Scientist: The target is 60S ribosomal protein L27 from Mesangiospermae: MVKFLKPNKAVIVLQGRYAGRKAVIIRAFDDGTRDRAYGHCLVAGIKKYPAKVIRKDSAKKTAKKSRVKAFIKLVNYRHLMPTRYTLDVDLKDVVTIDSLQSKDKKVSAAKETKKRFEERFKTGKNRWFFTKLRF

The starting minibinder is: GDELEELTEKFLDVLFNVFAEVFEDSEDESQAEFDDKIEKKSDKALDEFEAQIIKELIEKGNPDKAEYLLKYLKAKRRFFKKAAKDLKKEQQ

Modelled complex:
């Protein structure tokens, strides 16, 4: 098992549509699978980052700023920058290989992932993960 | 095209080998030690990778292509450095 690419590790995507986006590893396939003969990860990441929330904001404004959009993808090991940050948001029951089998399943899994990311963001934990990479 | 995609995969493979090396040594490293190893080892490995590309293309008589590919790699390298720097923000 590749120690730096294991479940709950936070990573930065280095290549593809979501390059620069922060994601968490849900499952790793060190030896690949039938469809992908190379090491790859099932990841859930941030498509749209939440805005900064301040104490003065109303409950309505805080809720609007706390919105997150998520993506779910299989990513080649070599396209990930590992970090030592972790994110222990439980997503393994929602984000599965089966979730990627159709557009409807993918949208449903991303919607539930969004909900769980939003709940974690509102706690104030894992601030690094929810902060956009600055370019 | 195909050449840039191949170059990108080689670049990412160089970085992956650096990551594997750094994570092999110790799980008990401080974050500062980890960040320093990543920076030093990736800079060294990427300098060597870029030098190899220059050598090969000049030997083939393609210095203009070498310049083009190195410009592309500098952009990829800059992206990686910004990602690595973002990790350090939470340390200081």
């Amino acid at each position: 098992m590749v120690k730096f690419l294991k479940p709950n590790k936070a990573v930065i995507v280095l290549q593809g549509r979501y390059a620069g986006r922060k994601a968490v590893i849900i499952r790793a396939f060190d030896d690949g699978t039938r469809d992908r003969a190379y090491g790859h990860c099932l990841v859930a990441g941030i498509k749209k980052y939440p805005a900064k929330v301040i104490r003065k904001d109303s409950a309505k404004k805080t809720a609007k700023k706390s919105r997150v959009k998520a993506f779910i993808k299989l990513v080649n090991y070599r396209h990930l920058m590992p970090t030592r940050y972790t994110l222990d948001v439980d997503l393994k029951d929602v984000v599965t290989i089966d979730s990627l089998q159709s557009k409807d399943k993918k949208v449903s899994a991303a919607k539930e992932t969004k909900k769980r990311f939003e709940e974690r963001f509102k706690t104030g934990k894992n601030r690094w993960f929810f902060t956009k990479l600055r370019f | 095209g195909d050449e840039l995609e191949e170059l990108t995969e080689k670049f990412l493979d160089v970085l992956f080998n650096v990551f594997a090396e750094v994570f092999e040594d110790s799980e008990d490293e401080s974050q500062a030690e980890f960040d320093d190893k990543i920076e030093k080892k990736s800079d060294k490995a990427l300098d060597e990778f870029e030098a190899q590309i220059i050598k090969e293309l000049i030997e083939k008589g393609n210095p203009d292509k070498a310049e083009y590919l190195l410009k592309y790699l500098k952009a990829k390298r800059r992206f990686f450095k910004k990602a690595a720097k973002d990790l350090k923000k939470e340390q200081q």

All structures and all judgments about binding here are computed rather than measured.

Would the Leu12Asp/Leu87Lys candidate bind better or worse than the starting design?

Colleague: Far worse, by prediction. Binder Leu12 packs against target Leu14, Gln15 and His79, whereas aspartate reaches only Arg78. Binder Leu87 lies against target Met81, Thr83, Tyr85 and Trp128, where lysine finds no lasting partner. Charges probably suit these largely nonpolar patches poorly.

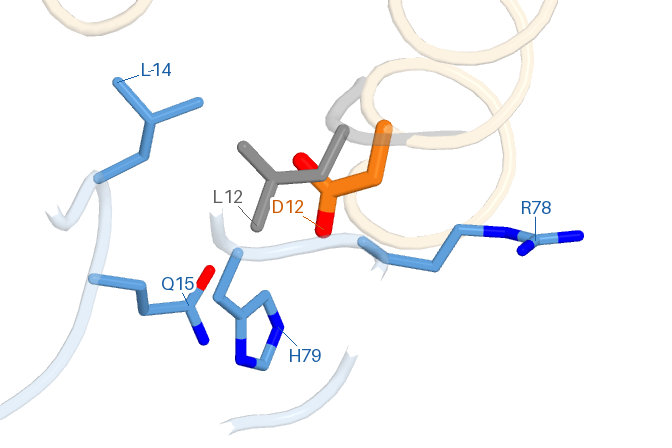
Leu12Asp beside target Leu14, Gln15, Arg78 and His79, with the old side chain gray, the new orange and the target blue. These views use one predicted model apiece and draw its polar contacts as dashes; the text counts only contacts that most of the models share.

Scientist: With Phe16Leu/Glu27Pro/Lys81Asn, would the binder hold on more firmly?

Colleague: No, less firmly in the model. Binder Phe16 spans target Phe4, Tyr77 and Arg78; the smaller leucine keeps only Phe4. Binder Pro27 trades a salt bridge with target Lys3 for a backbone hydrogen bond to Arg84. Binder position 81 makes no steady contact either way.

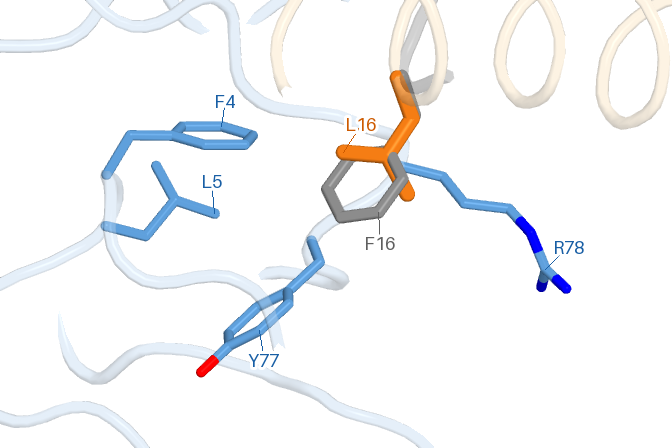
Phe16Leu near target Phe4, Tyr77 and Arg78.

Scientist: Is Asp13Tyr/Glu27Gln/Phe79Trp worse at binding than the running best?

Colleague: Yes, it is predicted to be much worse. Neutralizing binder positions 13 and 27 removes salt bridges to target Arg78 and Lys3, which may matter. Binder Trp79 keeps phenylalanine's partners, target Leu14, Ala19, Gly20 and Phe135, so the contacts reveal no penalty for its bulk.

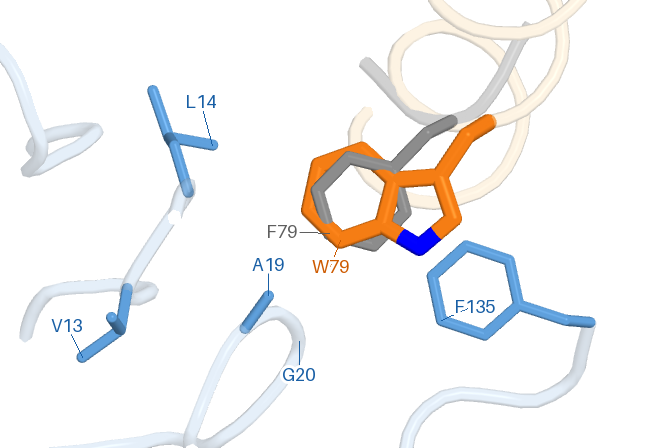
Phe79Trp among target Leu14, Ala19, Gly20 and Phe135.

Scientist: Would Leu12Tyr/Phe79Tyr/Asp86Asn bind better or worse?

Colleague: The prediction is far worse, although binder Tyr12 adds hydrogen bonds to target Leu14 and Gln15. Binder Tyr79 retains only target Phe135, perhaps because its hydroxyl fits that nonpolar patch badly. Binder Asn86 exchanges a salt bridge to target Lys22 and a hydrogen bond to Trp128 for a bond to Arg134's backbone.

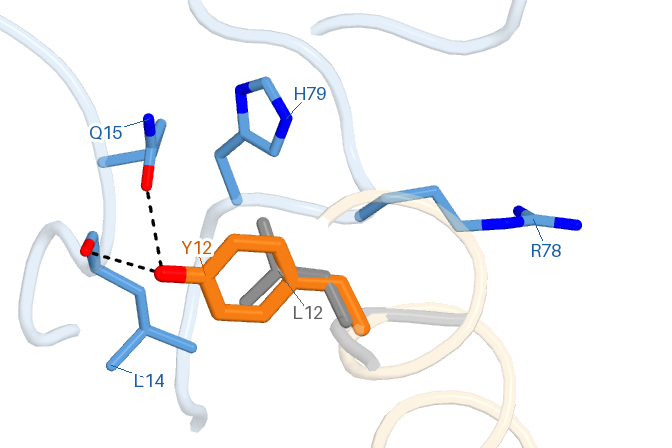
Leu12Tyr beside target Leu14, Gln15, Arg78 and His79.

Scientist: Would Gly1Ser/Glu90Ile give a firmer hold?

Colleague: Yes, a firmer one is predicted, and this becomes the running best. Binder Glu90 packs against target Trp128, while isoleucine also reaches Tyr85. A hydrophobic side chain plausibly suits those rings better. Binder position 1 has no stable contact before or after, though its effect isn't separated out.

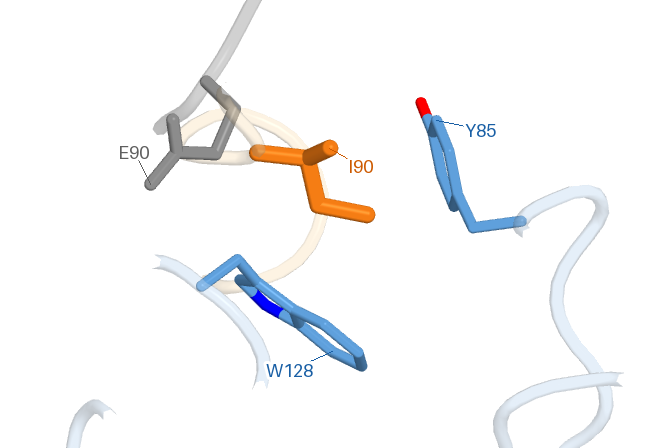
Glu90Ile beside target Tyr85 and Trp128.

Scientist: Is Leu12Phe/Phe16Ser/Leu87Asn worse than that new running best?

Colleague: Yes, far worse as modelled, and the binder shifts on the target. Binder Phe12 still meets target Leu14, Gln15 and His79, but binder Ser16 loses target Phe4 and Tyr77. Binder Asn87 hydrogen-bonds to target Trp128 while leaving Met81 and Thr83. Small polar groups seem poor replacements for that packing.

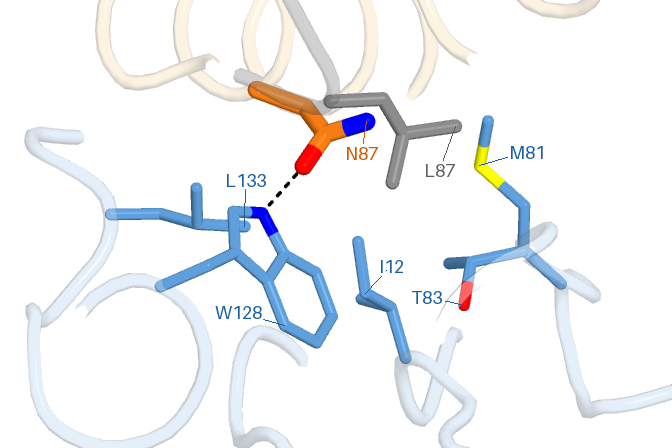
Leu87Asn near target Met81, Thr83 and Trp128.

Scientist: Would Phe23Glu/Leu87Tyr bind better or worse?

Colleague: Much worse, computationally. Binder Phe23, at the end of the first helix's contact strip, covers target Phe4, Pro82, Thr83 and Arg84; glutamate keeps just Phe4. Binder Tyr87 swaps target Thr83 for Tyr85, retaining Met81 and Trp128. The lost ring at 23 is a likely cost, but tyrosine may contribute.

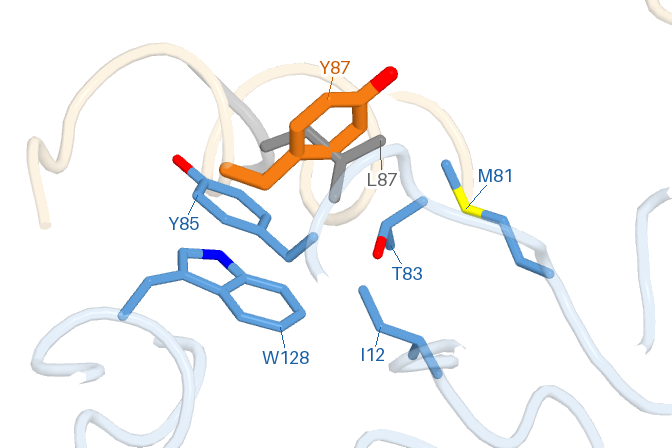
Leu87Tyr among target Met81, Thr83, Tyr85 and Trp128.

Scientist: With Lys76Leu/Lys82Phe, would it hold more firmly?

Colleague: No, the predicted hold is about the same, so neither substitution is kept. Binder Leu76 loses lysine's hydrogen bond to target Gln15, and binder position 82 packs against target Phe135 with either side chain. Neither lysine looks essential, unless the effects cancel.

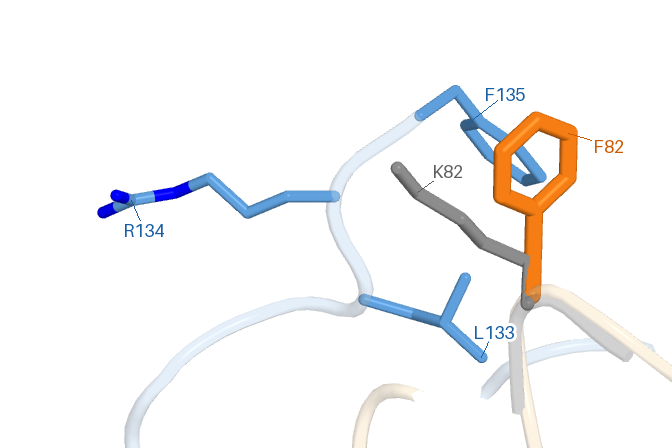
Lys82Phe near target Leu133, Arg134 and Phe135.

Scientist: Is Glu29Asp/Asp86Ser/Leu87Phe worse than the running best?

Colleague: No, it is predicted to be better, and all three substitutions carry forward. Binder Phe87 leaves target Met81, keeps Thr83 and Trp128, and adds Ile12, Lys22, Tyr85 and Leu133. Binder Ser86 gives up bonds to target Lys22 and Trp128 but hydrogen-bonds to Arg134's backbone. Binder Asp29 preserves the loop's backbone bond to target Arg84. The ring may fill its pocket more completely, possibly helped by a smaller neighbor.

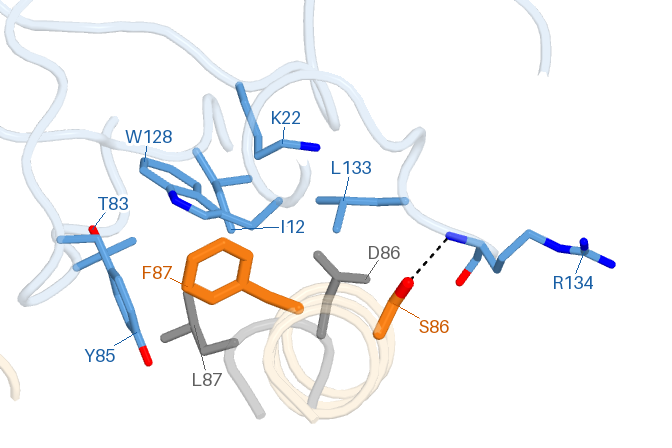
Leu87Phe and Asp86Ser among target Ile12, Lys22, Tyr85, Trp128, Leu133 and Arg134.

Scientist: Would Leu12Ala/Lys82Glu bind better or worse?

Colleague: Worse, the prediction says. Binder Ala12 keeps target Arg78 but loses Leu14, Gln15 and His79, presumably because it is too short. Binder Glu82 still rests against target Phe135, though the charge reversal could also matter.

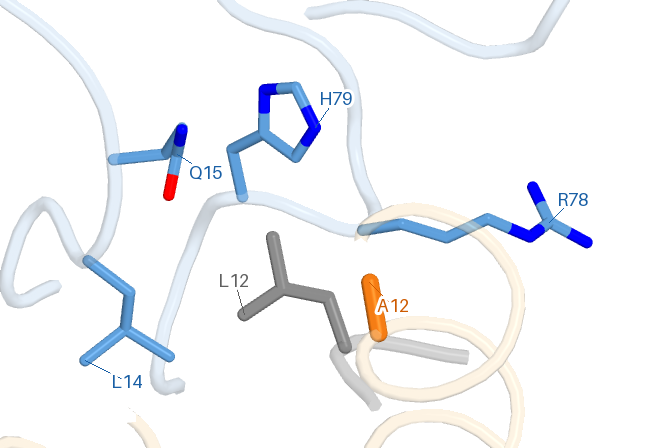
Leu12Ala near target Leu14, Gln15, Arg78 and His79.

Scientist: Would Phe23Met/Phe87Leu tighten the hold?

Colleague: No, the modelled hold is far weaker. Binder Met23 retains target Phe4, Pro82 and Arg84, losing Thr83. Binder Leu87 only grazes target Ile12, Met81 and Thr83 and no longer reaches Lys22, Tyr85, Trp128 or Leu133. That underfilled pocket looks like the larger loss.

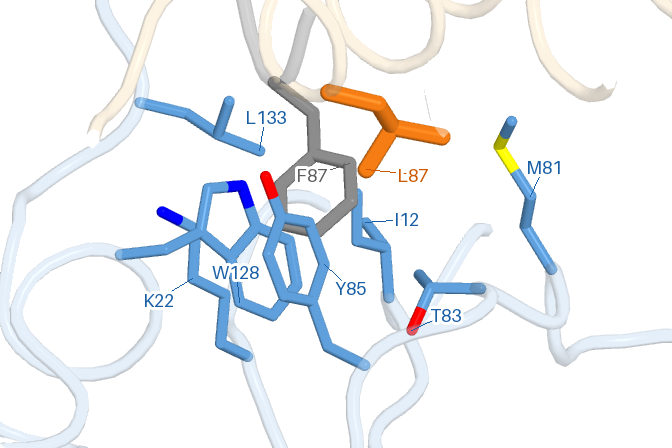
Phe87Leu near target Ile12, Met81, Tyr85, Trp128 and Leu133.

Scientist: Is Phe16Gln/Ser30Asp worse at binding?

Colleague: Yes, by a wide predicted margin. Binder Gln16 hydrogen-bonds to the backbone of target Tyr77 and Leu80 but loses packing against Phe4 and Tyr77. Binder Asp30 drops the backbone bond to target Arg84. The new polar bonds apparently cannot compensate.

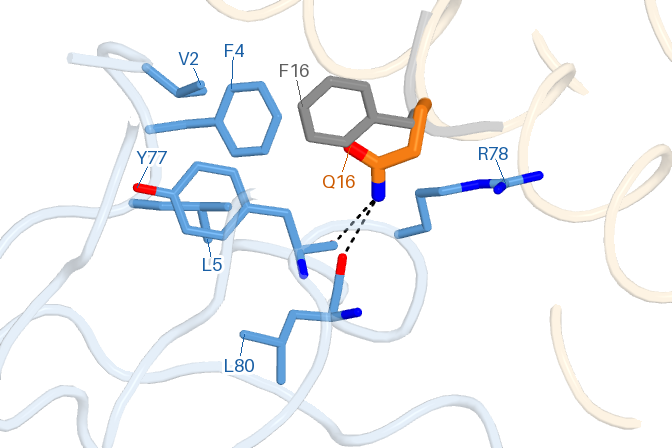
Phe16Gln near target Phe4, Tyr77, Arg78 and Leu80.

Scientist: Would Glu9Ala/Phe16Val/Gln31Val bind better or worse?

Colleague: It is expected to bind far worse. Binder Ala9 loses the hydrogen bond to target His79, and binder Val16 merely brushes target Phe4 and Arg78. Binder Val31 keeps glutamine's contact with target Tyr85. Position 16 seems to need reach as well as hydrophobicity.

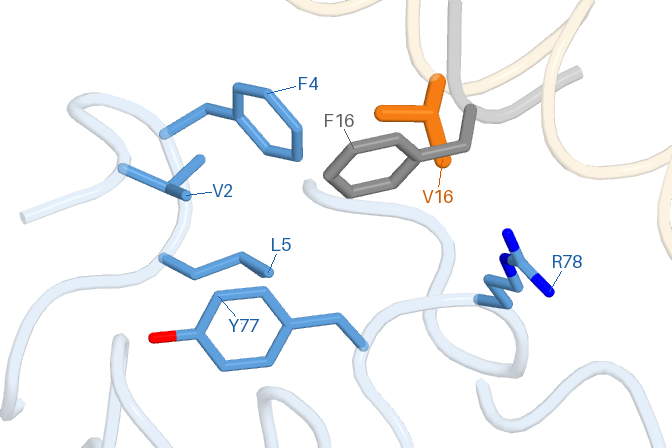
Phe16Val near target Phe4, Tyr77 and Arg78.

Scientist: With Phe34Tyr/Phe79Ala/Ile90Thr, would the grip be firmer?

Colleague: No, much looser in the prediction. Binder Tyr34 stays against target Arg84 and adds a hydrogen bond to Pro82's backbone. However, binder Ala79 loses the whole patch around target Leu14 and Phe135, and binder Thr90 keeps target Thr131 but loses Trp128. Both smaller residues probably leave nonpolar surface uncovered.

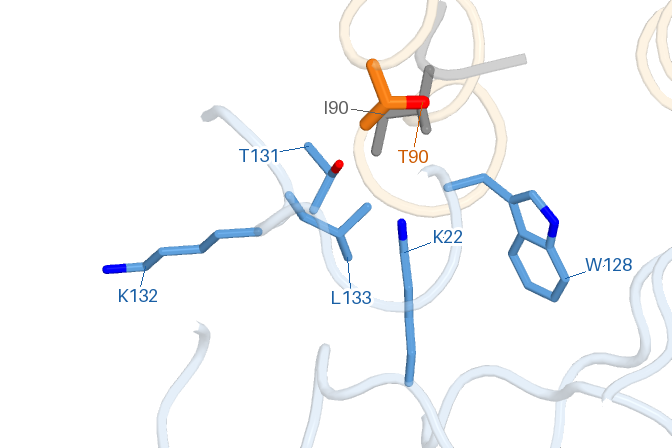
Ile90Thr near target Trp128 and Thr131.

Scientist: Is Phe23Trp/Glu27Phe/Phe79Tyr worse than the running best?

Colleague: Yes, the computed binding is much worse. Binder Trp23 gains target Lys3 and Lys9 but loses Thr83. Binder Phe27 makes a backbone bond to target Arg84, while binder Asp29 and Ser30 lose theirs. Binder Tyr79 hydrogen-bonds to the backbone of target Ala19 and Gly20 but leaves Leu14. The added bulk may disturb the fit, as binder Phe87 also loses target Trp128.

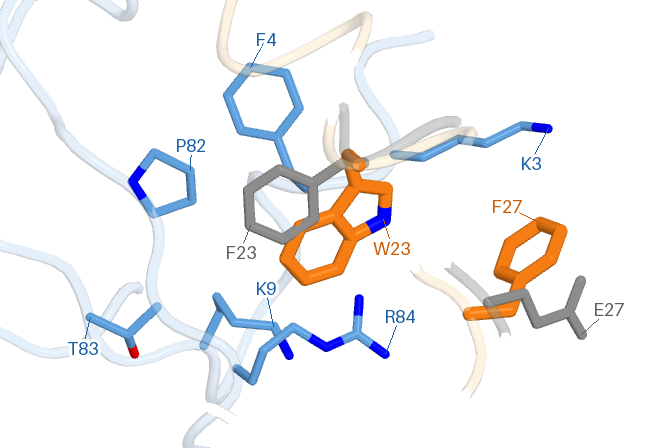
Phe23Trp and Glu27Phe near target Lys3, Phe4, Lys9, Pro82 and Arg84.

Scientist: Would Phe19Tyr/Phe23Met/Gln91Ala bind better or worse?

Colleague: Neither; it is predicted to be about the same and isn't kept. Binder Tyr19 retains target Met81 and Pro82 but loses Phe4, and binder Met23 again loses only target Thr83. Binder Ala91 still touches target Tyr85, without glutamine's hydrogen bond or Trp128 contact. Methionine's apparent tolerance here suggests that Phe87Leu drove the earlier drop.

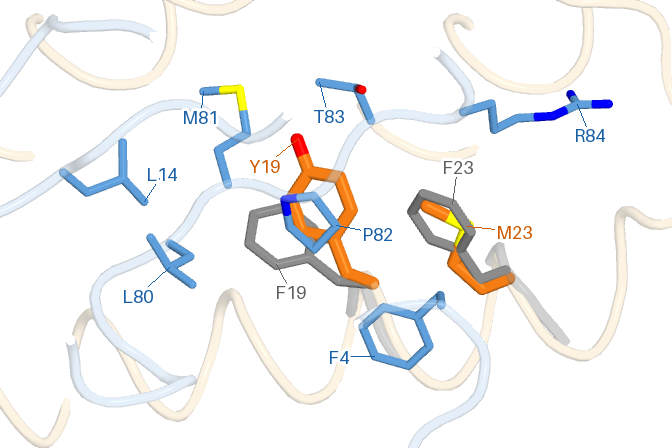
Phe23Met and Phe19Tyr near target Phe4, Met81, Pro82 and Arg84.

Scientist: Would Lys76Ser/Phe79Tyr/Ala84Ile hold on more firmly?

Colleague: No, far less firmly by prediction. Binder Ile84 packs more fully against target Met81, but binder Ser76 loses the bond to target Gln15, and binder Tyr79 just skims target Phe135. Losing the Gln15 bond was tolerated before, so suspicion falls on tyrosine, which loses target Leu14 whenever it appears.

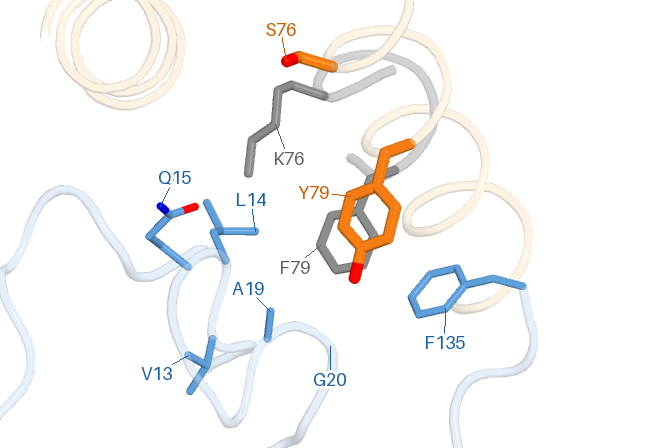
Phe79Tyr and Lys76Ser near target Leu14, Gln15, Ala19, Gly20 and Phe135.

Scientist: Which design is best overall?

Colleague: The one carrying Gly1Ser/Glu29Asp/Asp86Ser/Leu87Phe/Glu90Ile, predicted to bind far better than the start, with a confidently modelled interface: SDELEELTEKFLDVLFNVFAEVFEDSEDDSQAEFDDKIEKKSDKALDEFEAQIIKELIEKGNPDKAEYLLKYLKAKRRFFKKAAKSFKKIQQ

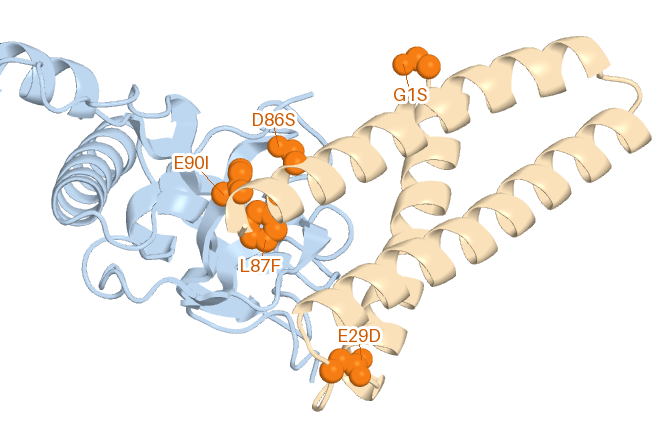
The final complex, target pale blue and binder pale orange, with side chains changed from the start as orange spheres.

Scientist: What does this target want from a binder?

Colleague: The predictions favor close hydrophobic packing from two helices, though substitutions came in groups, so individual roles are inferred. On the binder's first helix, they favor leucine at 12 against target Leu14 and His79, phenylalanine at 16 against target Phe4 and Tyr77, and phenylalanine or perhaps methionine at 23 over target Pro82 and Arg84. On its third helix, they favor phenylalanine at 79 against target Leu14 and Phe135, phenylalanine at 87 among target Ile12, Tyr85, Trp128 and Leu133, serine at 86, and isoleucine at 90 against target Trp128.

Around that core, the best design keeps binder Glu9 bonded to target His79, binder Asp13 paired with target Arg78, and loop backbone bonds to target Arg84. Binder positions 19, 76, 82 and 91 appear more forgiving. The predictions disfavor small or charged residues at the main packing positions, extra bulk at 12, 23 or 79, tyrosine at 79, and trading nonpolar packing for new hydrogen bonds.